# Reading a nanobody interface on an anti-anti-sigma factor

The surface this nanobody covers is mostly helical, with nonpolar side chains at its centre and polar and charged ones around the rim. It belongs to an anti-anti-sigma regulatory factor, an antagonist of an anti-sigma factor.

Target sequence: MTKIAYPRVLVETIHGVTIANFADTEILNEEVIGEIDEQLQELIGGLGQADLLLNFREVRLMSSTMLAVLLKFARRVSAAQGRLKLCCIAPDLAQVFKITRFDRIFEIYDEESKALDSF

Starting nanobody: EVQLVESGGGLVQPGGSLRLSCAASGFTFYKYVMSWVRQAPGKGLEWVSYIFSLVDYTNYADSVKGRFTISRDNSKNTLYLQMNSLRAEDTASYYCARLNVALLYFDVWGQGTLVTVSS

Folding the sequences together gives this model.
């Protein structure tokens, strides 16, 4: 049973994959990022080994602090022997991943259905 | 006032080593991705390396990978570049720069420090 999402992260489960949907359009504020970080850490803490998909459909901007949160989360998922994939990253935001070379760290899909099929 | 001040440049023989420093002031240093960028005489800007603070993550241009090491000391608000196995093609003005990830732009630059690699 996947935990009910908090306001920053909406969680659902489809075919054994836990999907975390970010609710915020601009992830720039430190308080917002701190809440996202806490909710992601609580999610993986509760699940342990899991197949996880982060959905960025609503997200248009993020700061380097949020990128650090993503990498921290990825490392924890890997330490728990899980798999983490990302999807639905808008073109403007994809440039952020490209310049930081996060696109070389993460497995990223254009669409949620394609990401789900890849597990 | 936001400032970045580089030091440590100079004349060095091929195969030599040099350590650059960048003193930061006027902003919360540990919250920012910091970078080294260089410009060889008569050439465009070339990104060299960047370093995160909130997560252990660094990256390097292929031209310097294995020879240069970026580091930072957040308690001293200082960025470093250790340059080993220097080559003539490393001759350039080296700039410390702050990356604004949300805007995909280096928004603060130092004045640069000249490194000349010549016998």
């Amino acid at each position: 049973m996947t935990k009910i999402a908090y306001p920053r992260v909406l969680v659902e489960t489809i075919h054994g994959v836990t999907i975390a949907n970010f609710a915020d359009t601009e992830i720039l504020n430190e308080e917002v990022i701190g809440e996202i970080d806490e909710q992601l850490q609580e999610l993986i803490g509760g699940l342990g080994q899991a197949d996880l998909l982060l959905n960025f459909r609503e997200v248009r901007l993020m700061s380097s602090t949020m990128l650090a949160v993503l990498l921290k989360f990825a490392r924890r998922v890997s330490a728990a022997q899980g798999r983490l994939k990302l999807c639905c990253i808008a073109p403007d935001l994809a440039q952020v991943f490209k310049i930081t070379r996060f696109d070389r760290i993460f497995e990223i899909y254009d669409e949620e259905s394609k990401a789900l099929d890849s597990f | 006032e936001v400032q970045l001040v580089e030091s440590g440049g100079g004349l060095v023989q091929p195969g030599g080593s040099l350590r650059l420093s960048c003193a930061a002031s006027g902003f919360t240093f540990y919250k920012y991705v910091m970078s080294w960028v260089r410009q060889a005489p008569g050439k465009g800007l070339e990104w060299v390396s960047y370093i995160f603070s909130l997560v252990d993550y660094t990256n390097y241009a292929d031209s310097v990978k294995g020879r240069f090491t970026i580091s930072r000391d957040n308690s001293k608000n200082t960025l470093y570049l250790q340059m080993n196995s220097l080559r003539a093609e490393d001759t350039a003005s080296y700039y410390c720069a702050r990356l604004n990830v949300a805007l995909l732009y280096f928004d603060v630059w130092g004045q640069g420090t000249l490194v000349t690699v010549s016998s």

Residues are numbered sequentially along each chain, not by an antibody scheme. The binder's CDR2 loop lies over target L67, A68, L71, T100 and F102, while CDR3 reaches toward target S64 and V96. Every structure and outcome here is a computed prediction, with no binding measurement behind it.

Each candidate is made by editing the best design so far, the incumbent, and is compared with it. Edits always refer to the binder.

## 1. Y50H

Evaluating Y50H suggests better binding to the target. In CDR2, histidine does what tyrosine did, packing against target T100 and hydrogen bonding to its backbone. Elsewhere, binder K31 stops packing against target E30, and binder N59 loses a hydrogen bond to target R101. The smaller ring may fit more easily, but the contacts do not explain the gain. Y50H is carried forward.

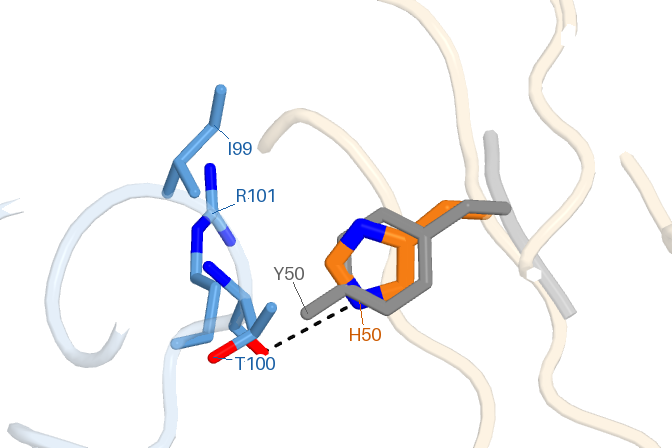
Y50H beside target I99, T100 and R101, with the old side chain in gray, the new one in orange and target residues in blue. These views use one predicted model apiece and draw its polar contacts as dashes; a bond that most other predictions lack is treated as absent in the text.

## 2. L99M

L99M makes no real difference to predicted complex formation. In CDR3, leucine only grazes target I99 and T100, whereas the longer methionine settles against I99. Nearby, binder V101 gains target T100 but leaves S63, L67 and V96, so one contact may simply be traded for others. The incumbent stays.

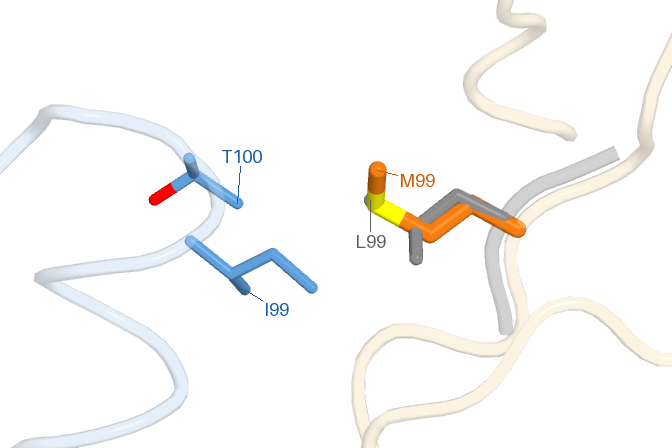
L99M with target I99 and T100.

## 3. H50Y+F52M

Against the incumbent, H50Y+F52M loses heavily on predicted affinity. The edits restore tyrosine beside target T100 and replace the CDR2 phenyl ring that rests on target L67, T100 and F102. No reliable binding pose emerges, so there are no new contacts to read, and this candidate cannot separate the two edits.

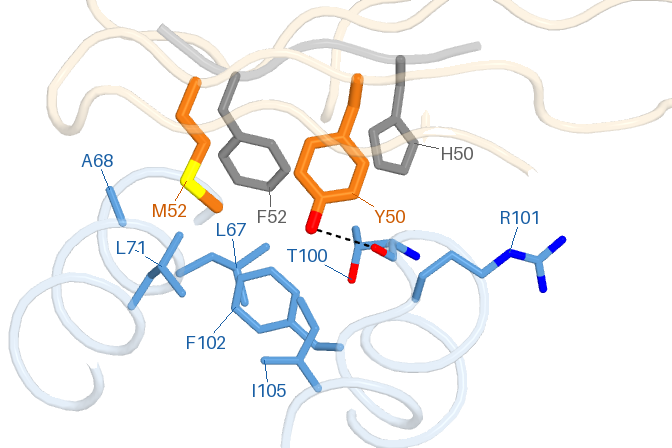
H50Y+F52M near target L67, T100, R101 and F102.

## 4. Y57N

The forecast for Y57N, in brief, is much worse. This CDR2 tyrosine lies against target L71, F102 and I105 and hydrogen bonds to the backbone of target T100 and R101. With asparagine, the complex has no convincing arrangement. A short amide can form hydrogen bonds, but probably cannot cover the same nonpolar surface or reach the same partners.

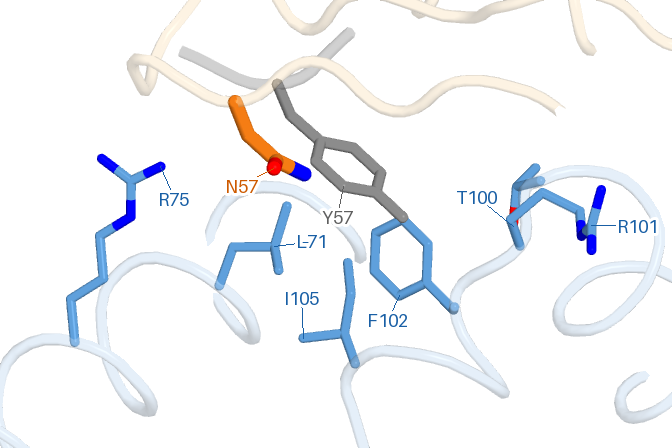
Y57N among target L71, T100, R101, F102 and I105.

## 5. F52Y

Carrying F52Y, the binder is predicted to bind far worse than the incumbent. The edit only adds a hydroxyl to the ring that contacts target L67, T100 and F102, yet the binder's placement becomes uncertain. A plausible reading is that this largely nonpolar site has neither room nor a partner for the hydroxyl.

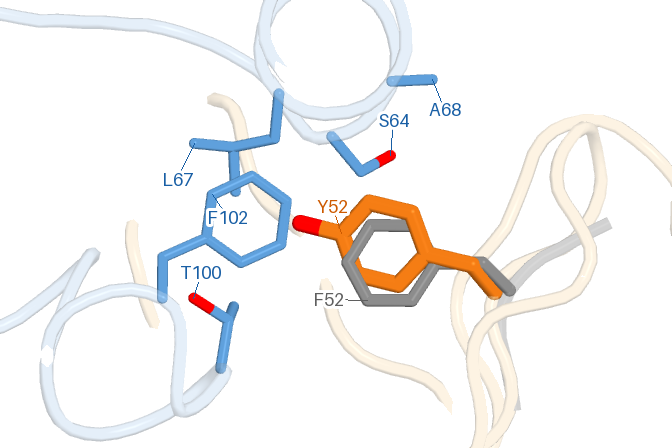
F52Y laid onto the earlier design's pose, near target L67, T100 and F102.

## 6. D56Y+Y57F

The D56Y+Y57F variant shows much poorer modelled binding. Position 56 keeps its hydrogen bond to target R75, which uses the binder's backbone. F57 still covers target L71, F102 and I105, but the bonds to the T100 and R101 backbone disappear with the hydroxyl. Binder L104 gains contact with target I99. The missing hydroxyl is a likely cost, though removing a negative charge near an arginine could also matter.

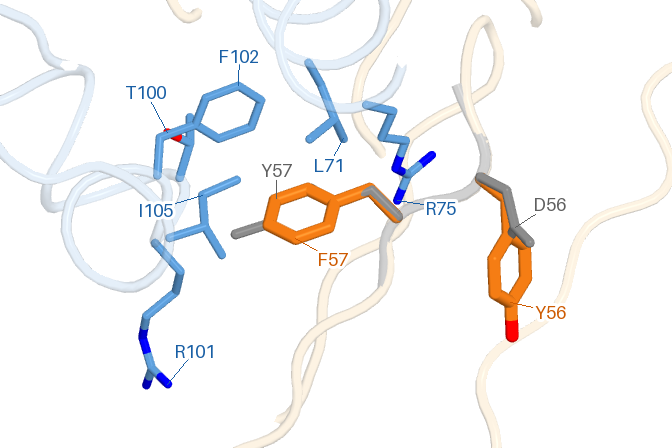
D56Y+Y57F with target L71, R75, T100, R101 and F102.

## 7. D56W+V101L

Evaluating D56W+V101L suggests far poorer binding. Before the edits, D56 bonds through its backbone to target R75, and V101 in CDR3 nestles against target S63, S64, L67 and V96. Afterwards there is no trustworthy pose. Both replacements are bulkier, so crowding is possible, but neither can be singled out.

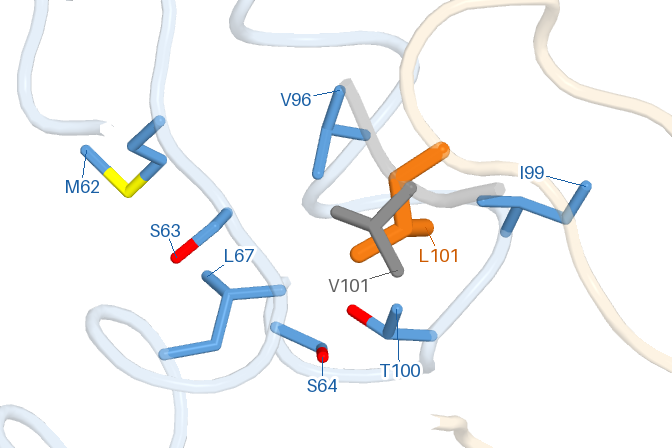
V101L near target S63, S64, L67 and V96.

## 8. L54G

For complex formation, L54G brings a predicted loss. The CDR2 leucine leans on target T65, while glycine makes no lasting contact. Removing the side chain gives up that packing and may also make the loop more flexible. The incumbent keeps L54.

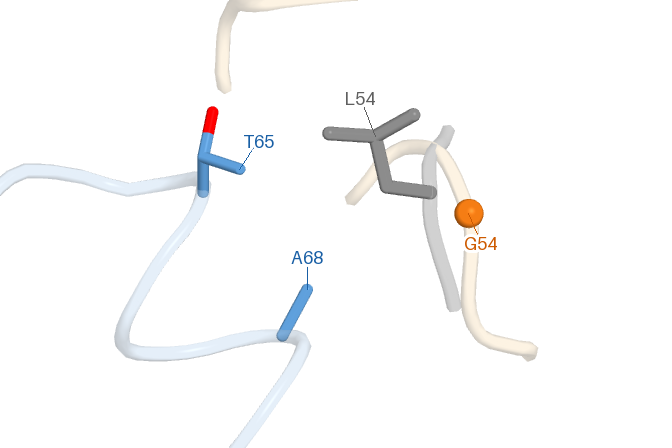
L54G beside target T65 and A68.

## 9. F52N

Against the incumbent, F52N loses by a wide margin on computed affinity. A small polar amide replaces the ring against target L67, T100 and F102, and no dependable pose is found. Together with F52Y, this suggests that the site tolerates polar groups poorly, whether the side chain is large or small.

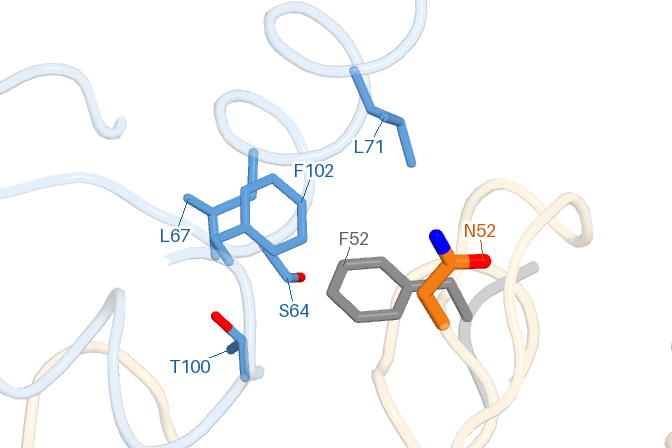
F52N laid onto the earlier design's pose, near target L67, T100 and F102.

## 10. F52M+L54V

The predicted verdict on F52M+L54V is much worse. M52 keeps target L67 and F102, exchanging T100 for A68. The shorter V54 leaves target T65 and only brushes A68. Losing T65 echoes L54G and may contribute, but both edits alter the same stretch of CDR2, so their effects are entangled.

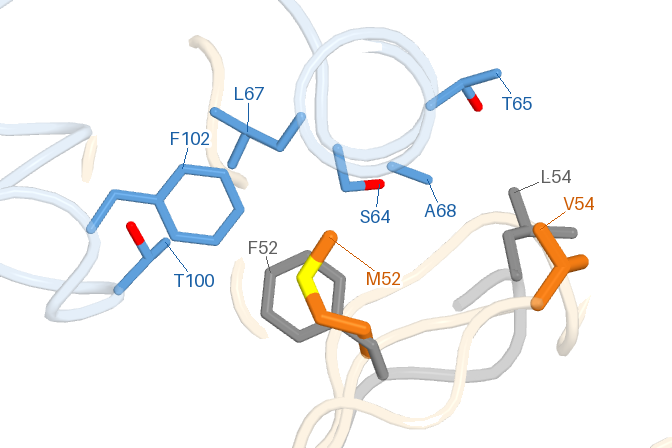
F52M+L54V with target T65, L67, A68, T100 and F102.

## 11. L104I+F106Y

Carrying L104I+F106Y, the binder is expected to bind better than the incumbent. In CDR3, isoleucine keeps leucine's contacts with target Q95 and V96 and adds I99. Position 106 has no persistent target contact as either residue. The extra packing is a tempting explanation, but the tyrosine could be acting through loop shape, and neither edit is isolated. Both join Y50H in the new incumbent.

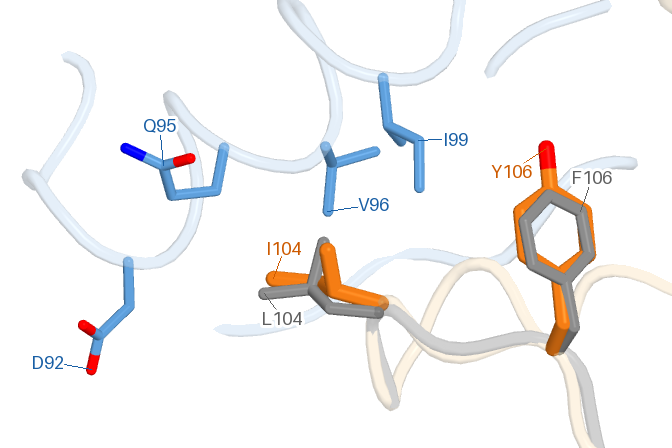
L104I+F106Y near target Q95, V96 and I99.

## 12. V55A+Y57F

The V55A+Y57F variant shows far poorer predicted binding. Alanine trims the CDR2 valine that rests on target A68 and L71, while phenylalanine removes the hydroxyl from the tyrosine bonded to the target T100 and R101 backbone. The pose becomes unreliable. Y57F has again accompanied a large loss, which casts suspicion on it without proving it responsible.

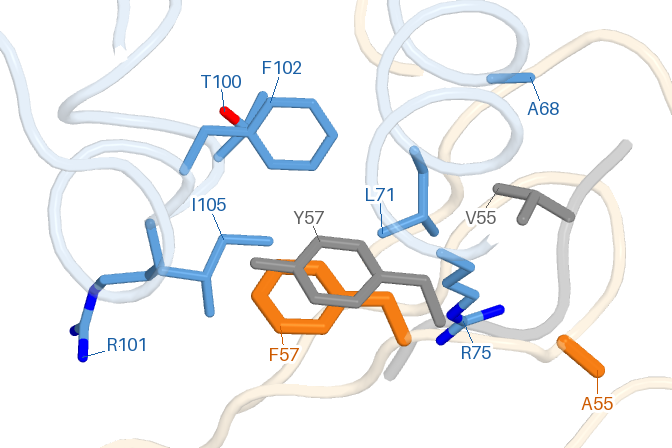
V55A+Y57F with target A68, L71, T100, R101 and F102.

## 13. F52L+Y106F

Evaluating F52L+Y106F suggests poorer binding. L52 holds on to target L67 and F102 but not T100, and binder L54 comes away from target T65. Position 106 remains without a stable contact. Leucine may fill the site less well than phenylalanine, although undoing F106Y could also account for the loss.

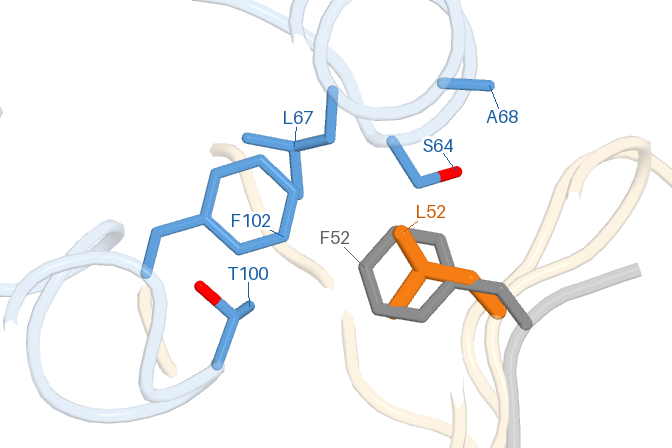
F52L near target L67, T100 and F102.

## 14. F52M

F52M alone leaves predicted complex formation about unchanged. Methionine again contacts target L67, A68 and F102 while giving up T100, and binder L54 gains A68. A flexible, nonpolar side chain can apparently stand in for the ring. The large losses in candidates 3 and 10 therefore probably involve the accompanying edits, though the incumbent has changed since then. F52 stays.

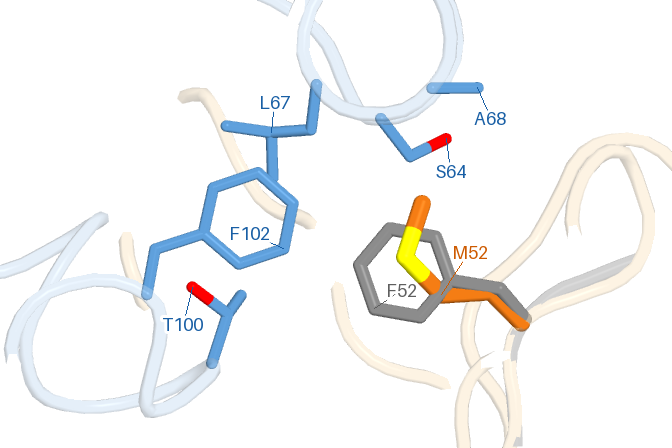
F52M with target L67, A68, T100 and F102.

## 15. L54F+D56Y

Against the incumbent, L54F+D56Y falls far behind on predicted affinity. F54 still meets target T65, and the backbone of Y56 still bonds to target R75, so the contacts offer no explanation. Every candidate replacing D56 with an aromatic residue has fared much worse, hinting that its charge or small size matters, but each also carries another edit.

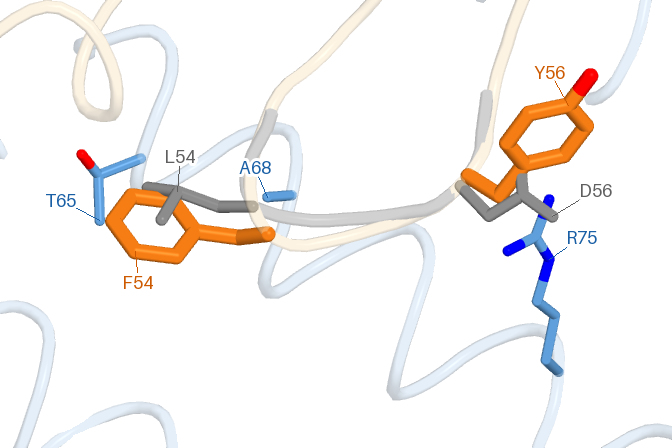
L54F+D56Y beside target T65, A68 and R75.

## 16. H50Y

In a word, the prediction for H50Y is worse. Tyrosine keeps histidine's contacts with target T100 and adds a hydrogen bond to the R101 backbone. However, binder N59 loses its bond to the target T100 backbone, and binder L99 loses contact with target I99. The larger ring may displace its neighbours. This agrees with candidate 1, and H50 remains.

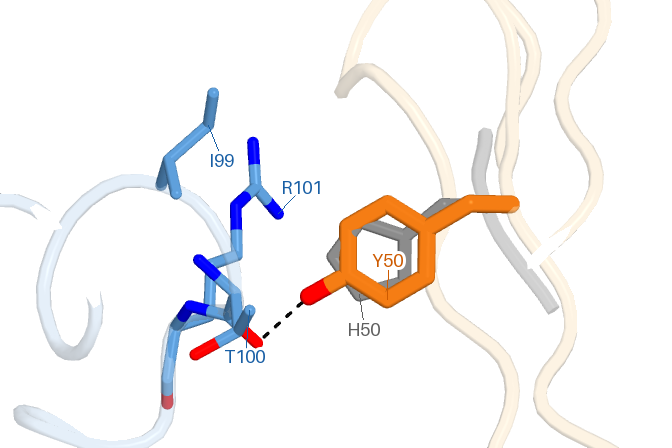
H50Y with target I99, T100 and R101.

## 17. K31S+N59Y

Carrying K31S+N59Y, the binder is predicted to bind much worse than the incumbent. K31 in CDR1 forms a salt bridge with target E30 and a backbone hydrogen bond to target S64. N59 in CDR2 bonds to the target T100 backbone and lies against R101. The variant has no credible pose, which could reflect the lost charge, the added bulk or both.

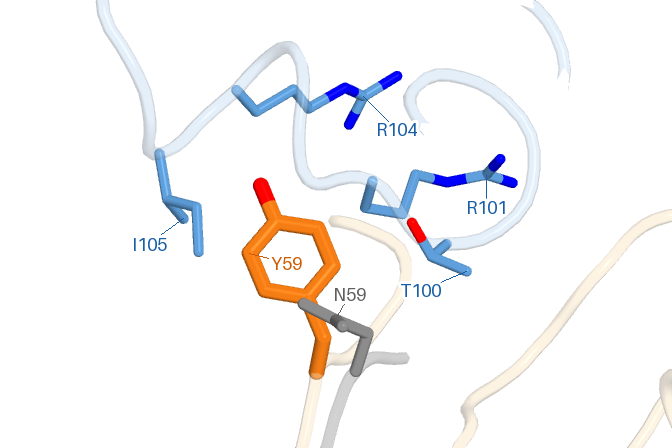
N59Y near target T100, R101, R104 and I105.

## 18. I104A

The I104A variant shows better predicted binding. Alanine still touches target Q95 and V96 but relinquishes I99, which binder Y106 now packs against. Shrinking one side chain seems to make room for another. Isoleucine's own contact with I99 is therefore dispensable, a reason for caution in crediting it in candidate 11. I104A is carried forward.

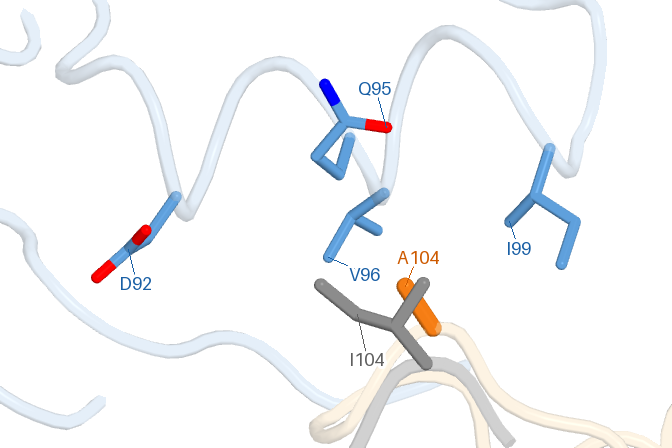
I104A with target Q95, V96 and I99.

## 19. K31P+Y105R

Evaluating K31P+Y105R suggests essentially unchanged binding. Proline preserves the backbone hydrogen bond from position 31 to target S64, and in this incumbent the lysine has no salt bridge to lose. In CDR3, position 105 only skims target I99 as either tyrosine or arginine. Both side chains appear peripheral, and the incumbent stays.

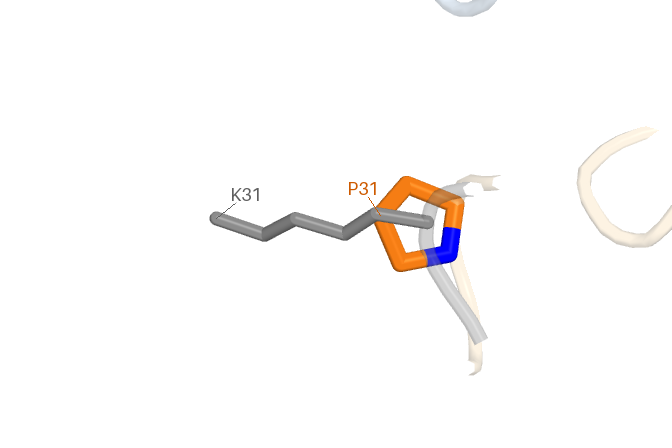
K31P, with no target residue close enough to be drawn.

## The final design

The best design overall is candidate 18, which differs from the start by Y50H+L104A+F106Y. Its predicted binding is far better than the starting nanobody's, and its interface is modelled with confidence.

Final sequence: EVQLVESGGGLVQPGGSLRLSCAASGFTFYKYVMSWVRQAPGKGLEWVSHIFSLVDYTNYADSVKGRFTISRDNSKNTLYLQMNSLRAEDTASYYCARLNVALAYYDVWGQGTLVTVSS

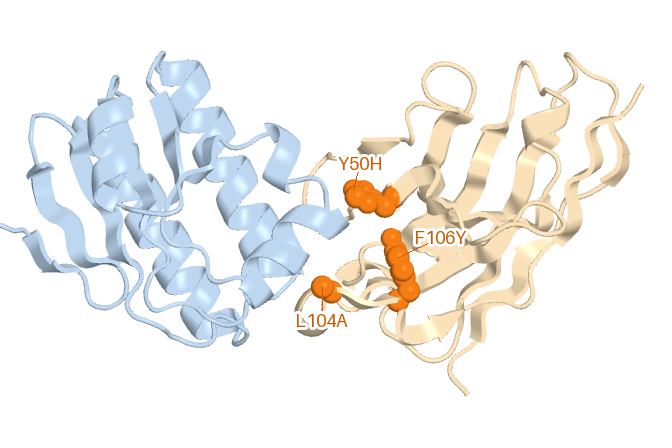
The final complex, with the target in pale blue, the binder in pale orange and side chains that differ from the start as orange spheres.

## What this target wants from a binder

The predictions favor an interface carried by CDR2. Position 52 needs a sizeable nonpolar side chain against target L67 and F102, with phenylalanine and methionine performing alike. Position 57 suits tyrosine, which both covers target L71, F102 and I105 and bonds to the T100 and R101 backbone. Histidine is preferred to tyrosine at 50, beside target T100, and leucine at 54 supplies packing against target T65.

In CDR3, the predictions favor a small alanine at 104 against target Q95 and V96, together with a tyrosine at 106 that reaches target I99. Binder V55, D56, N59 and V101 are prudent to keep, although the evidence comes only from paired edits.

The changes to avoid, on these predictions, are polar groups at 52, loss of the tyrosine at 57, glycine at 54 and, less certainly, aromatic bulk at 56.